User: A tyrosine on one strand of my target, a CarD-like/TRCF RNAP-interacting domain-containing protein from Lachnospiraceae, lies against the helix of a 63-residue minibinder.

Target: MFNKGDKIVYPVYGGGIVEDIEKTENGECYYLIKTLFGGLKIKLSTAKAENIGLRKVSSEDEIIETIKQVNSSNIVSSDNWNQRYKENLEKIKTGRLMEVAEVAKNLNSREKRRNLSGVEKKMFTNAKQIIVSEIILSNNIVKEKAEELLANLLFNC

Starting binder: QELPYLPGFSEDQAYLFLLLAELLDDDDDDDDDIIIYNDKGNVVAIFYRDNGKVKIIIPKKKQ

A model of the two together, with the target as the first chain:
Amino acid sequence: MFNKGDKIVYPVYGGGIVEDIEKTENGECYYLIKTLFGGLKIKLSTAKAENIGLRKVSSEDEIIETIKQVNSSNIVSSDNWNQRYKENLEKIKTGRLMEVAEVAKNLNSREKRRNLSGVEKKMFTNAKQIIVSEIILSNNIVKEKAEELLANLLFNC
Amino acid sequence: QELPYLPGFSEDQAYLFLLLAELLDDDDDDDDDIIIYNDKGNVVAIFYRDNGKVKIIIPKKKQ
């Protein structure tokens, strides 16, 4: 159960803040979540939030440790475009930092070889935005610093 | 491989809505809508399940 003001990660959309909690006459509870990027508010039931895997942002140390672990791992991806896309999509849908970071690392390597499709470029941008938004909320730093941190830790810049 | 066309939305917004619909399709719960608002408080999209499929309503914008 989240509280008003909690910093959270919404799978696919990335980091946000619980702006309000509404209770209906039926006793149903709804979160109103303001996304960090995009200027959108998302209203969903507390039950739906649990089912999709809404989570609190990780601590600063947990984020750094997770990204470093991903950077040091060998990520194997399919040579088949359809299978690779499906595998990456499933990872993004989990909302787990490790899995999203794996997608970002894989797509960064492919981008450096100029081997991304248009849809994969959108997926790469989305994966980076999810991680950056979590860094911003957890570390309370500006976007440019969060992007620099991600690049240093995961892309070896 | 091409993103679905959603009238009135950018390609980036269409991509995110596609992924949200995919995430909702994995959920067996039939009865909860997801409502998306802009910063002015206007509804810009509603995701709902109809006959086991996730569908999207895009309200018309007023001038």

What surrounds that tyrosine?

Reply: Every structure and binding change here is computed, not measured. The tyrosine is target Tyr13, which meets binder Leu16, Phe17 and Leu20. Their helix also reaches target Lys48, Lys93 and Lys122, while a binder strand pairs with the backbone of target Lys41 and Lys43.

User: Each step alters the best design so far. What does the binder swap Asp39→Glu do?

Reply: Asp39 sits in a loop, hydrogen-bonded backbone to backbone with target Gly39. The swap is predicted to be neutral and is not kept. Glutamate retains that bond, which needs no particular side chain, and also rests against Gly39.

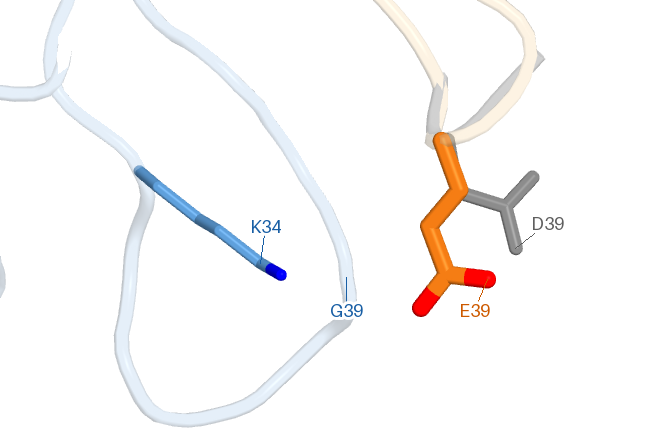
Asp39→Glu near target Lys34 and Gly39, with the old side chain gray, the new one orange and target residues blue. The close-ups each come from a single predicted structure, whose polar contacts are dashed; the text goes by what most predictions agree on, which may be fewer bonds.

User: What about Glu11→Tyr + Leu16→Met + Ile36→Ser?

Reply: On the helix, Glu11 touches target Lys122 and Leu16 touches target Tyr13; on the strand, Ile36 lies against target Leu40 and Ile42. The modelled interface deteriorates sharply, and the starting design stays. The binder can no longer be placed reliably. Serine may leave the strand's hydrophobic patch uncovered, but no swap can be blamed individually.

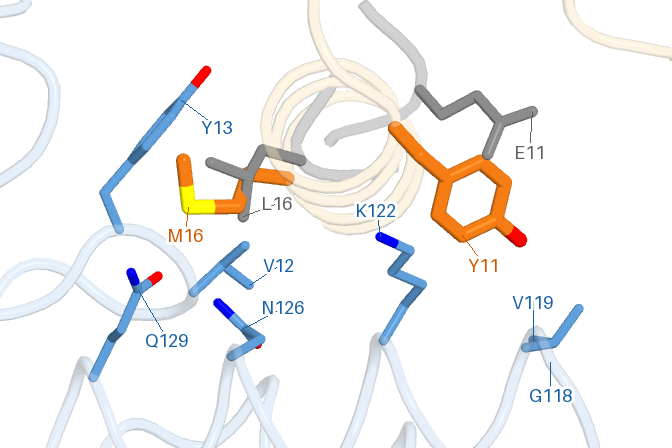
Glu11→Tyr + Leu16→Met, with target residues including Tyr13, Lys122 and Asn126.

User: And Asp27→Tyr?

Reply: Asp27, at the helix's end, forms a salt bridge with target Lys48. This swap is predicted to be advantageous and is carried forward. Tyrosine lies against target Asn51 and Ile52 and hydrogen-bonds to the Asn51 backbone. The surface its ring covers probably outweighs the lost charge pair.

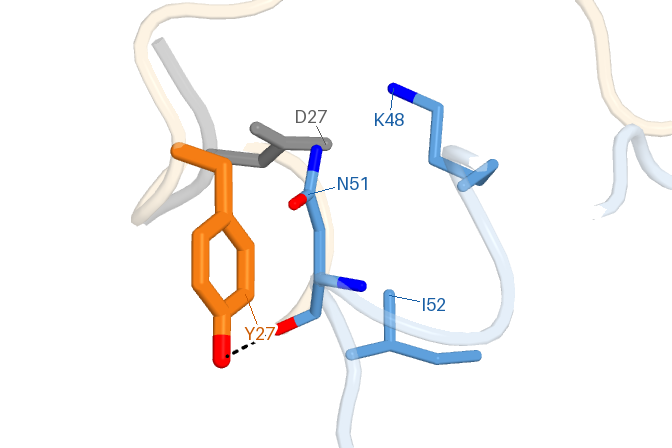
Asp27→Tyr beside target Lys48, Asn51 and Ile52.

User: How does Phe17→Leu fare?

Reply: Phe17 leans from the helix onto target Tyr13. Replacing it is predicted to destabilize the complex, so phenylalanine stays. Leucine only grazes Tyr13, suggesting that the ring supplies a reach or flat face that a smaller hydrophobic group lacks.

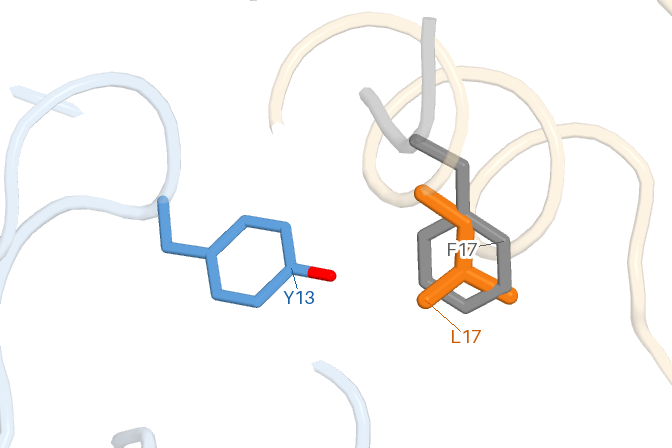
Phe17→Leu beside target Tyr13.

User: What happens with Asp33→Gly?

Reply: Asp33, in the loop before the strand, hardly reaches target Lys43. Glycine is predicted to be tolerated but is not adopted. Its contact is equally marginal. Binder Asp32 loses its hold on target Ser45, hydrogen bond included, so that interaction seems dispensable here.

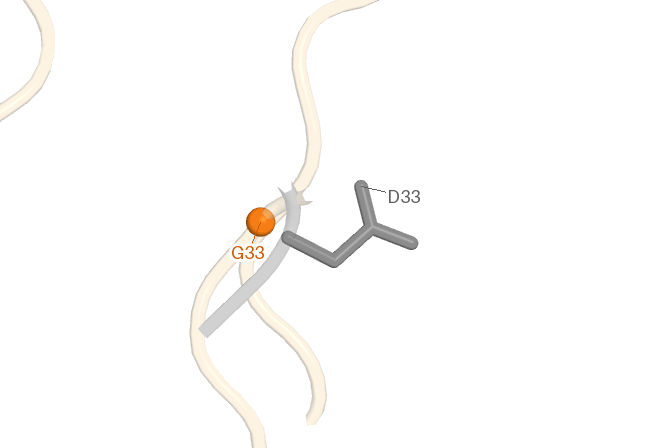
Asp33→Gly, with no target residue near enough to draw.

User: And Leu16→Gln?

Reply: Leu16 now touches target Tyr13 and Asn126. The modelled interface holds steady, and leucine remains. Glutamine still meets Tyr13 and hydrogen-bonds to Asn126, while binder Tyr15 gains a hydrogen bond to target Tyr85 and binder Phe17 reaches target Leu40. These additions may merely offset the reduced hydrophobicity.

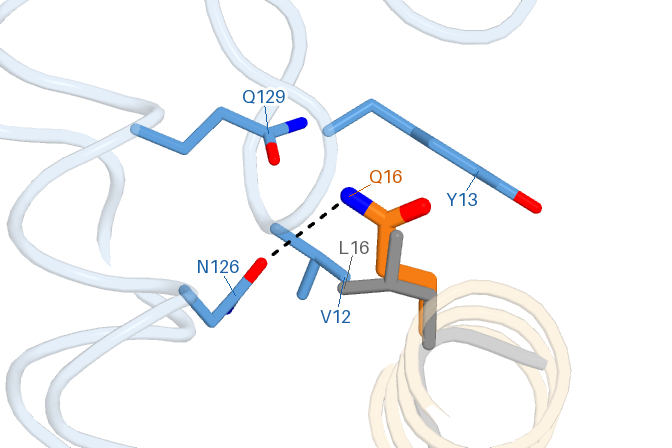
Leu16→Gln among target Val12, Tyr13, Asn126 and Gln129.

User: What does Asp39→Asn change?

Reply: Asp39 has its backbone hydrogen bond to target Gly39. The calculation neither favors nor disfavors the swap, which is left out. Asparagine makes the same bond, so the negative charge appears unnecessary.

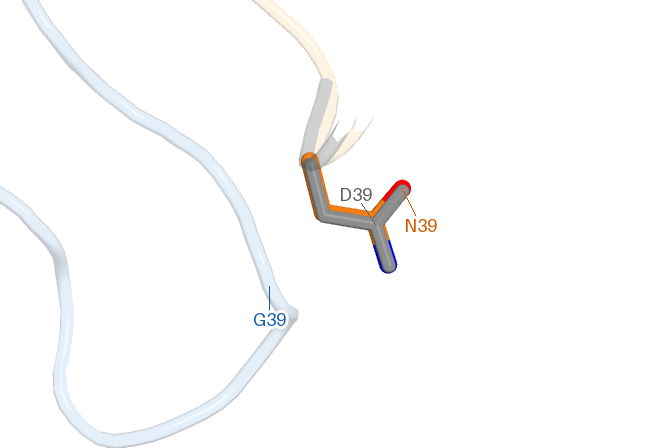
Asp39→Asn beside target Gly39.

User: How about the step Leu20→Ile + Glu22→Gly + Asp26→Ala?

Reply: All lie on the helix. Leu20 contacts target Tyr10, Glu22 skims target Leu89 and Lys93, and Asp26 forms a salt bridge with Lys93 near the target's similarly charged Glu90. The set is predicted to be damaging and is dropped. The binding arrangement becomes too uncertain to read contacts from. Glycine may loosen the helix, and alanine cannot form the salt bridge, but their effects cannot be separated from isoleucine's.

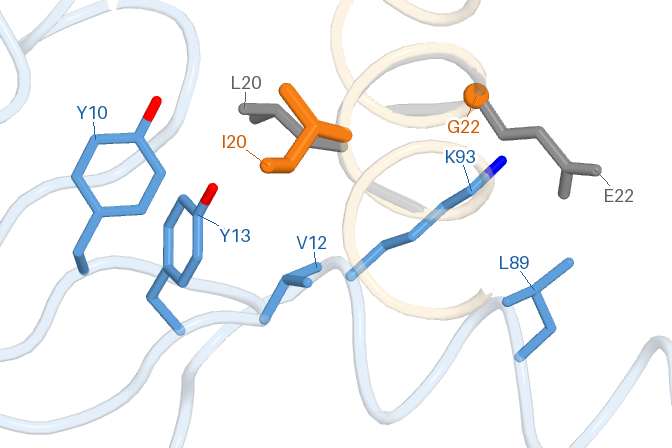
Leu20→Ile + Glu22→Gly, with target residues including Tyr10, Tyr13, Leu89 and Lys93.

User: And Leu20→His?

Reply: Leu20 rests against target Tyr10. The modelled interface improves greatly, making this the best design so far. Histidine nestles against target Tyr10 and Tyr13 and hydrogen-bonds to both, while binder Leu19 gains contact with target Lys93. A compact ring with polar nitrogens probably suits tyrosines because it can engage their hydroxyls as well as their rings, which leucine cannot.

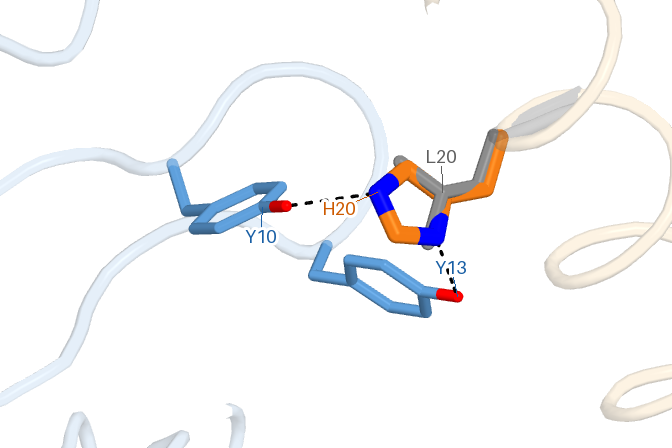
Leu20→His beside target Tyr10 and Tyr13.

User: What comes of Glu22→Asp?

Reply: Glu22 makes only glancing contact with target Leu89 and Lys93. Shortening it is predicted to be neutral, so glutamate stays. Aspartate forms a salt bridge with Lys93 but also approaches target Glu90, and attraction and repulsion may cancel. Elsewhere, binder Asp29 gains a hydrogen bond to target Asn51, and binder Leu3 leaves target Lys122.

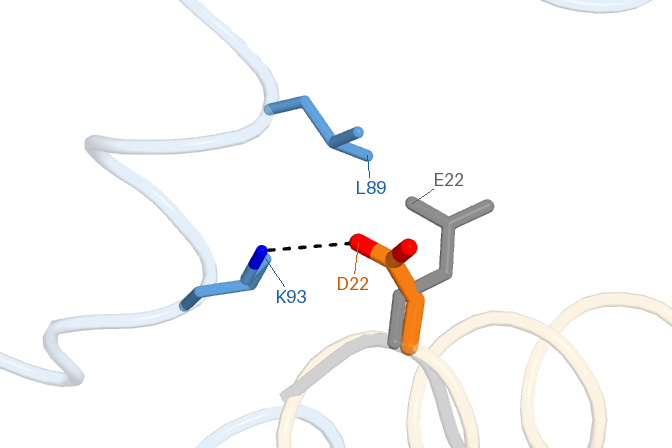
Glu22→Asp near target Leu89 and Lys93.

User: What about Leu16→His + His20→Arg + Asp32→Leu?

Reply: Leu16 touches target Val12, Tyr13 and Asn126, and His20 bonds to target Tyr10 and Tyr13. In the loop, Asp32 hydrogen-bonds to target Tyr30 near the acidic target Glu28. The combination is strongly disfavored by the calculation and is discarded. No dependable arrangement emerges. Long, charged arginine may fit poorly where histidine sat, though the other swaps could contribute.

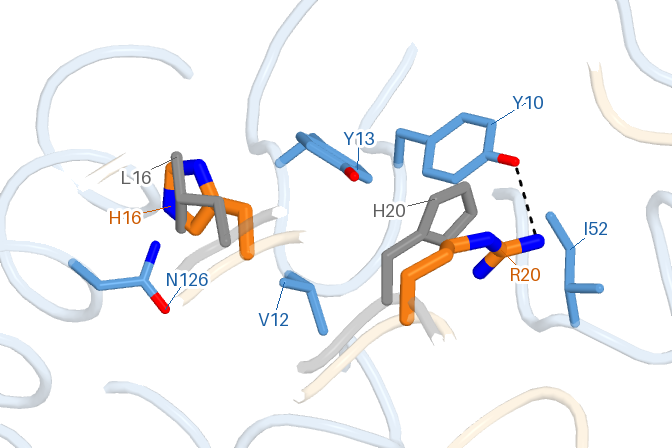
Leu16→His + His20→Arg, with target residues including Tyr10, Val12, Tyr13 and Asn126.

User: How does Asp39→Glu behave in the current design?

Reply: Asp39 still shares a backbone hydrogen bond with target Gly39. The modelled interface is again essentially unchanged, and aspartate stays. Glutamate preserves the bond and adds contact with Gly39, apparently too little to matter.

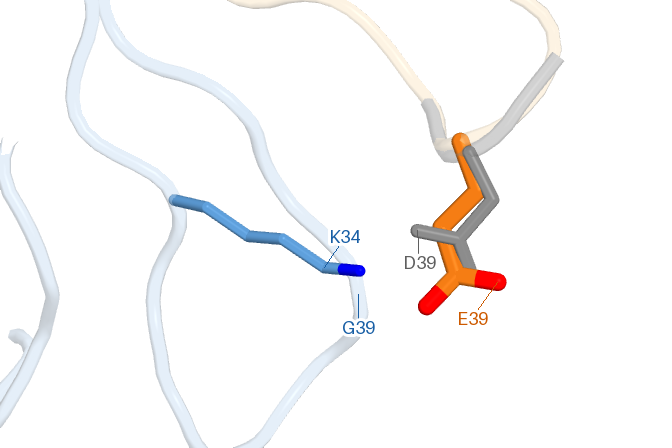
Asp39→Glu near target Lys34 and Gly39.

User: And Tyr15→Phe?

Reply: Tyr15 extends from the helix to target Val119, Lys122, Met123 and Asn126. Removing its hydroxyl is predicted to be tolerated, though the swap is not retained. Phenylalanine keeps only Lys122 and Met123, and binder Leu19 loses contact with target Leu89 and Lys93. The ring probably does most of this position's work.

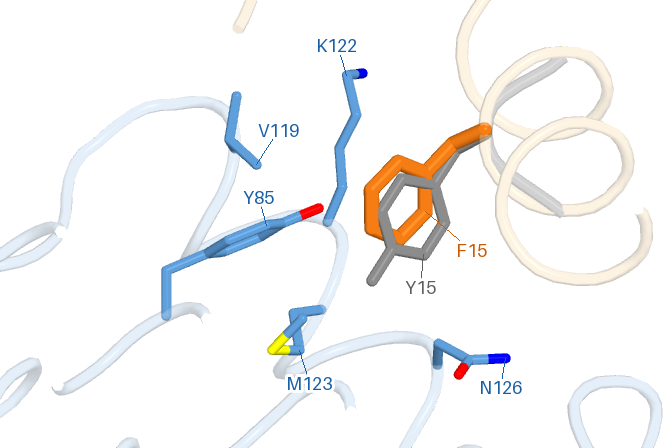
Tyr15→Phe among target Tyr85, Val119, Lys122, Met123 and Asn126.

User: What does Ile34→Val do?

Reply: Ile34, on the strand, sits against target Leu44 and Lys48. The swap is predicted to be neutral, leaving the best design so far unchanged. Valine reaches both residues, so the extra carbon seems unneeded. Binder Leu23 and Leu24 pick up target Pro11 and Lys48 respectively, while the backbone bond to target Gly39 disappears.

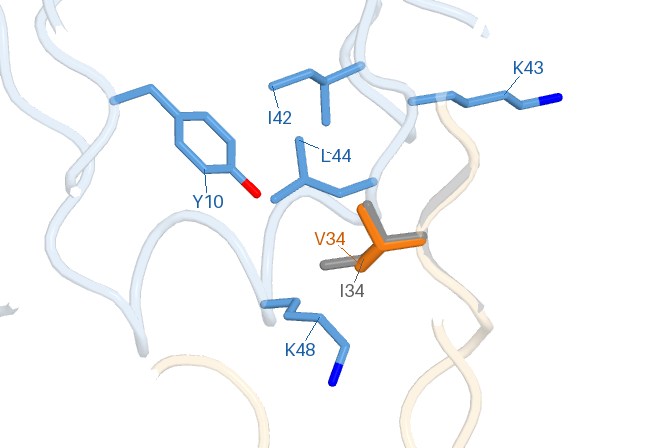
Ile34→Val, with target residues including Ile42, Leu44 and Lys48.

User: And Leu23→Asp?

Reply: Leu23, on the helix, contacts target Ile52 and Lys93. Aspartate is predicted to be deleterious and is rejected. It touches Lys93 without a salt bridge and loses Ile52, probably because a short, charged group suits that hydrophobic surface poorly. Binder Leu3 also leaves target Lys122, and binder Asp29 gains a hydrogen bond to target Asn51.

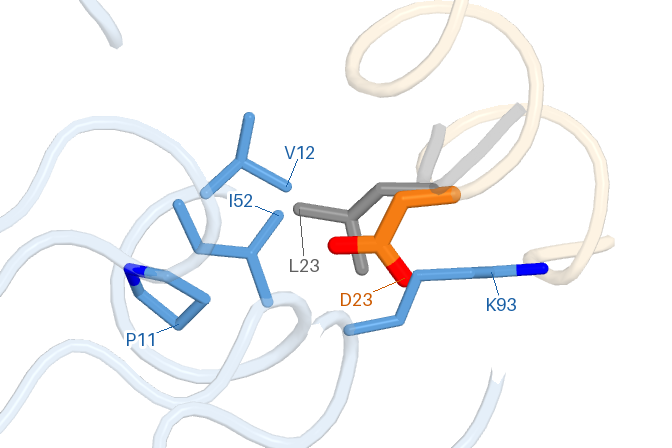
Leu23→Asp among target Pro11, Val12, Ile52 and Lys93.

User: How does the step Asp12→Met + Asp30→Gly + Ile34→Val turn out?

Reply: Asp12, on the helix, forms a salt bridge with target Lys122; Asp30, in the loop, just brushes target Lys48; and Ile34 meets target Leu44 and Lys48. Together the swaps are predicted to stabilize the complex, and all are carried forward.

Methionine spreads across target Lys122, Thr125 and Asn126, glycine's backbone hydrogen-bonds to Lys48, and valine keeps isoleucine's partners. Binder Tyr15 gains a hydrogen bond to target Asn126 and binder Glu22 a salt bridge to target Lys93, although binder Tyr27 lets go of target Asn51. Since valine alone makes little difference, the gain plausibly involves methionine's packing or a freer loop, but neither is isolated.

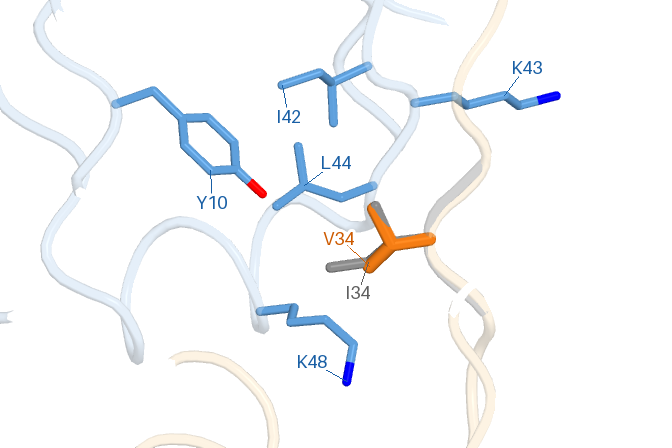
Ile34→Val, with target residues including Tyr10, Leu44 and Lys48.

User: What about Leu23→Met?

Reply: Leu23 now lies among target Pro11, Val12, Ile52 and Lys93. Methionine is predicted to be tolerated, and leucine stays. The new side chain reaches the same residues, consistent with a preference for hydrophobic bulk, and binder Asp32 adds a backbone hydrogen bond to target Lys48.

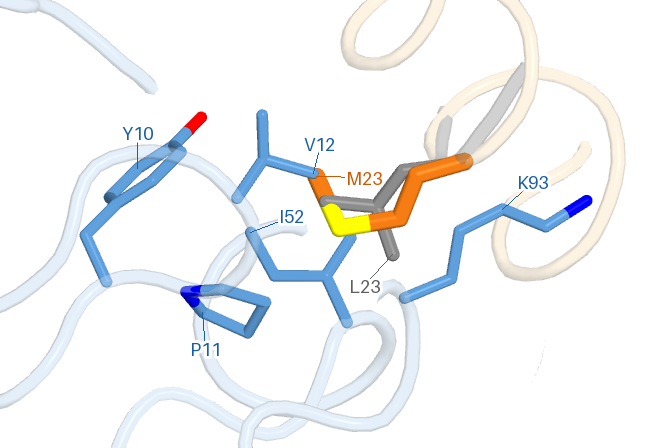
Leu23→Met among target Tyr10, Pro11, Val12, Ile52 and Lys93.

User: And Tyr15→Leu + Leu24→Asp + Asp28→Glu?

Reply: Tyr15 contacts target Lys122 and Met123 and hydrogen-bonds to target Asn126. Leu24, further along the helix, touches target Lys48, while Asp28 in the loop has a salt bridge to that lysine and a hydrogen bond to target Asn51. The modelled interface deteriorates severely, so the set is dropped. The binder's position is left unresolved, and there are no contacts to explain why. Losing the aromatic ring or adding charge to the helix could each contribute.

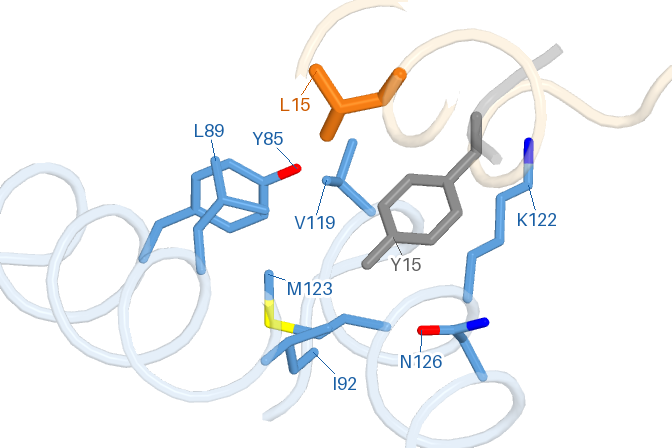
Tyr15→Leu, with target residues including Tyr85, Lys122, Met123 and Asn126.

User: Which design comes out best overall?

Reply: The one carrying Asp12→Met + Leu20→His + Asp27→Tyr + Asp30→Gly + Ile34→Val. It is strongly favored over the start by the calculation, and its interface is predicted with confidence.

Final binder: QELPYLPGFSEMQAYLFLLHAELLDDYDDGDDDVIIYNDKGNVVAIFYRDNGKVKIIIPKKKQ

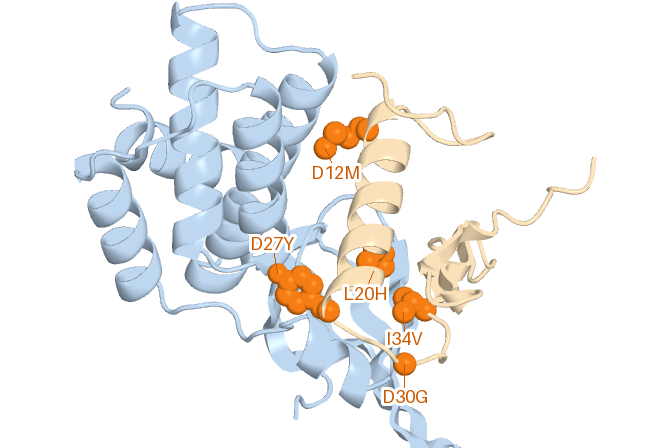
The whole final complex, with the target pale blue, the binder pale orange and side chains that differ from the start as orange spheres.

User: So what does this target want from a binder?

Reply: The predictions most clearly favor histidine at binder position 20, packing and hydrogen-bonding with target Tyr10 and Tyr13. Along the same helix, they prefer phenylalanine to leucine at 17, tyrosine to aspartate at 27, and a hydrophobic leucine or methionine at 23, beside target Ile52. Either tyrosine or phenylalanine serves at 15. Binder Met12 and Gly30 are supported only as part of a group.

The modelled strand pairs binder Ile35 and Tyr37 with the backbone of target Lys43 and Lys41, and sets hydrophobic side chains at 34 and 36 against target Leu44, Ile42 and Leu40. Binder positions 33 and 39 accept the swaps tried, as 16 accepts glutamine and 22 aspartate, so an extra contact need not bring a predicted gain.

The calculation disfavors aspartate at 23 and trading the ring at 17 for leucine. More tentatively, because they appear only in combinations, it argues against arginine at 20, glycine within the helix, and polar replacements for binder Leu24 or Ile36.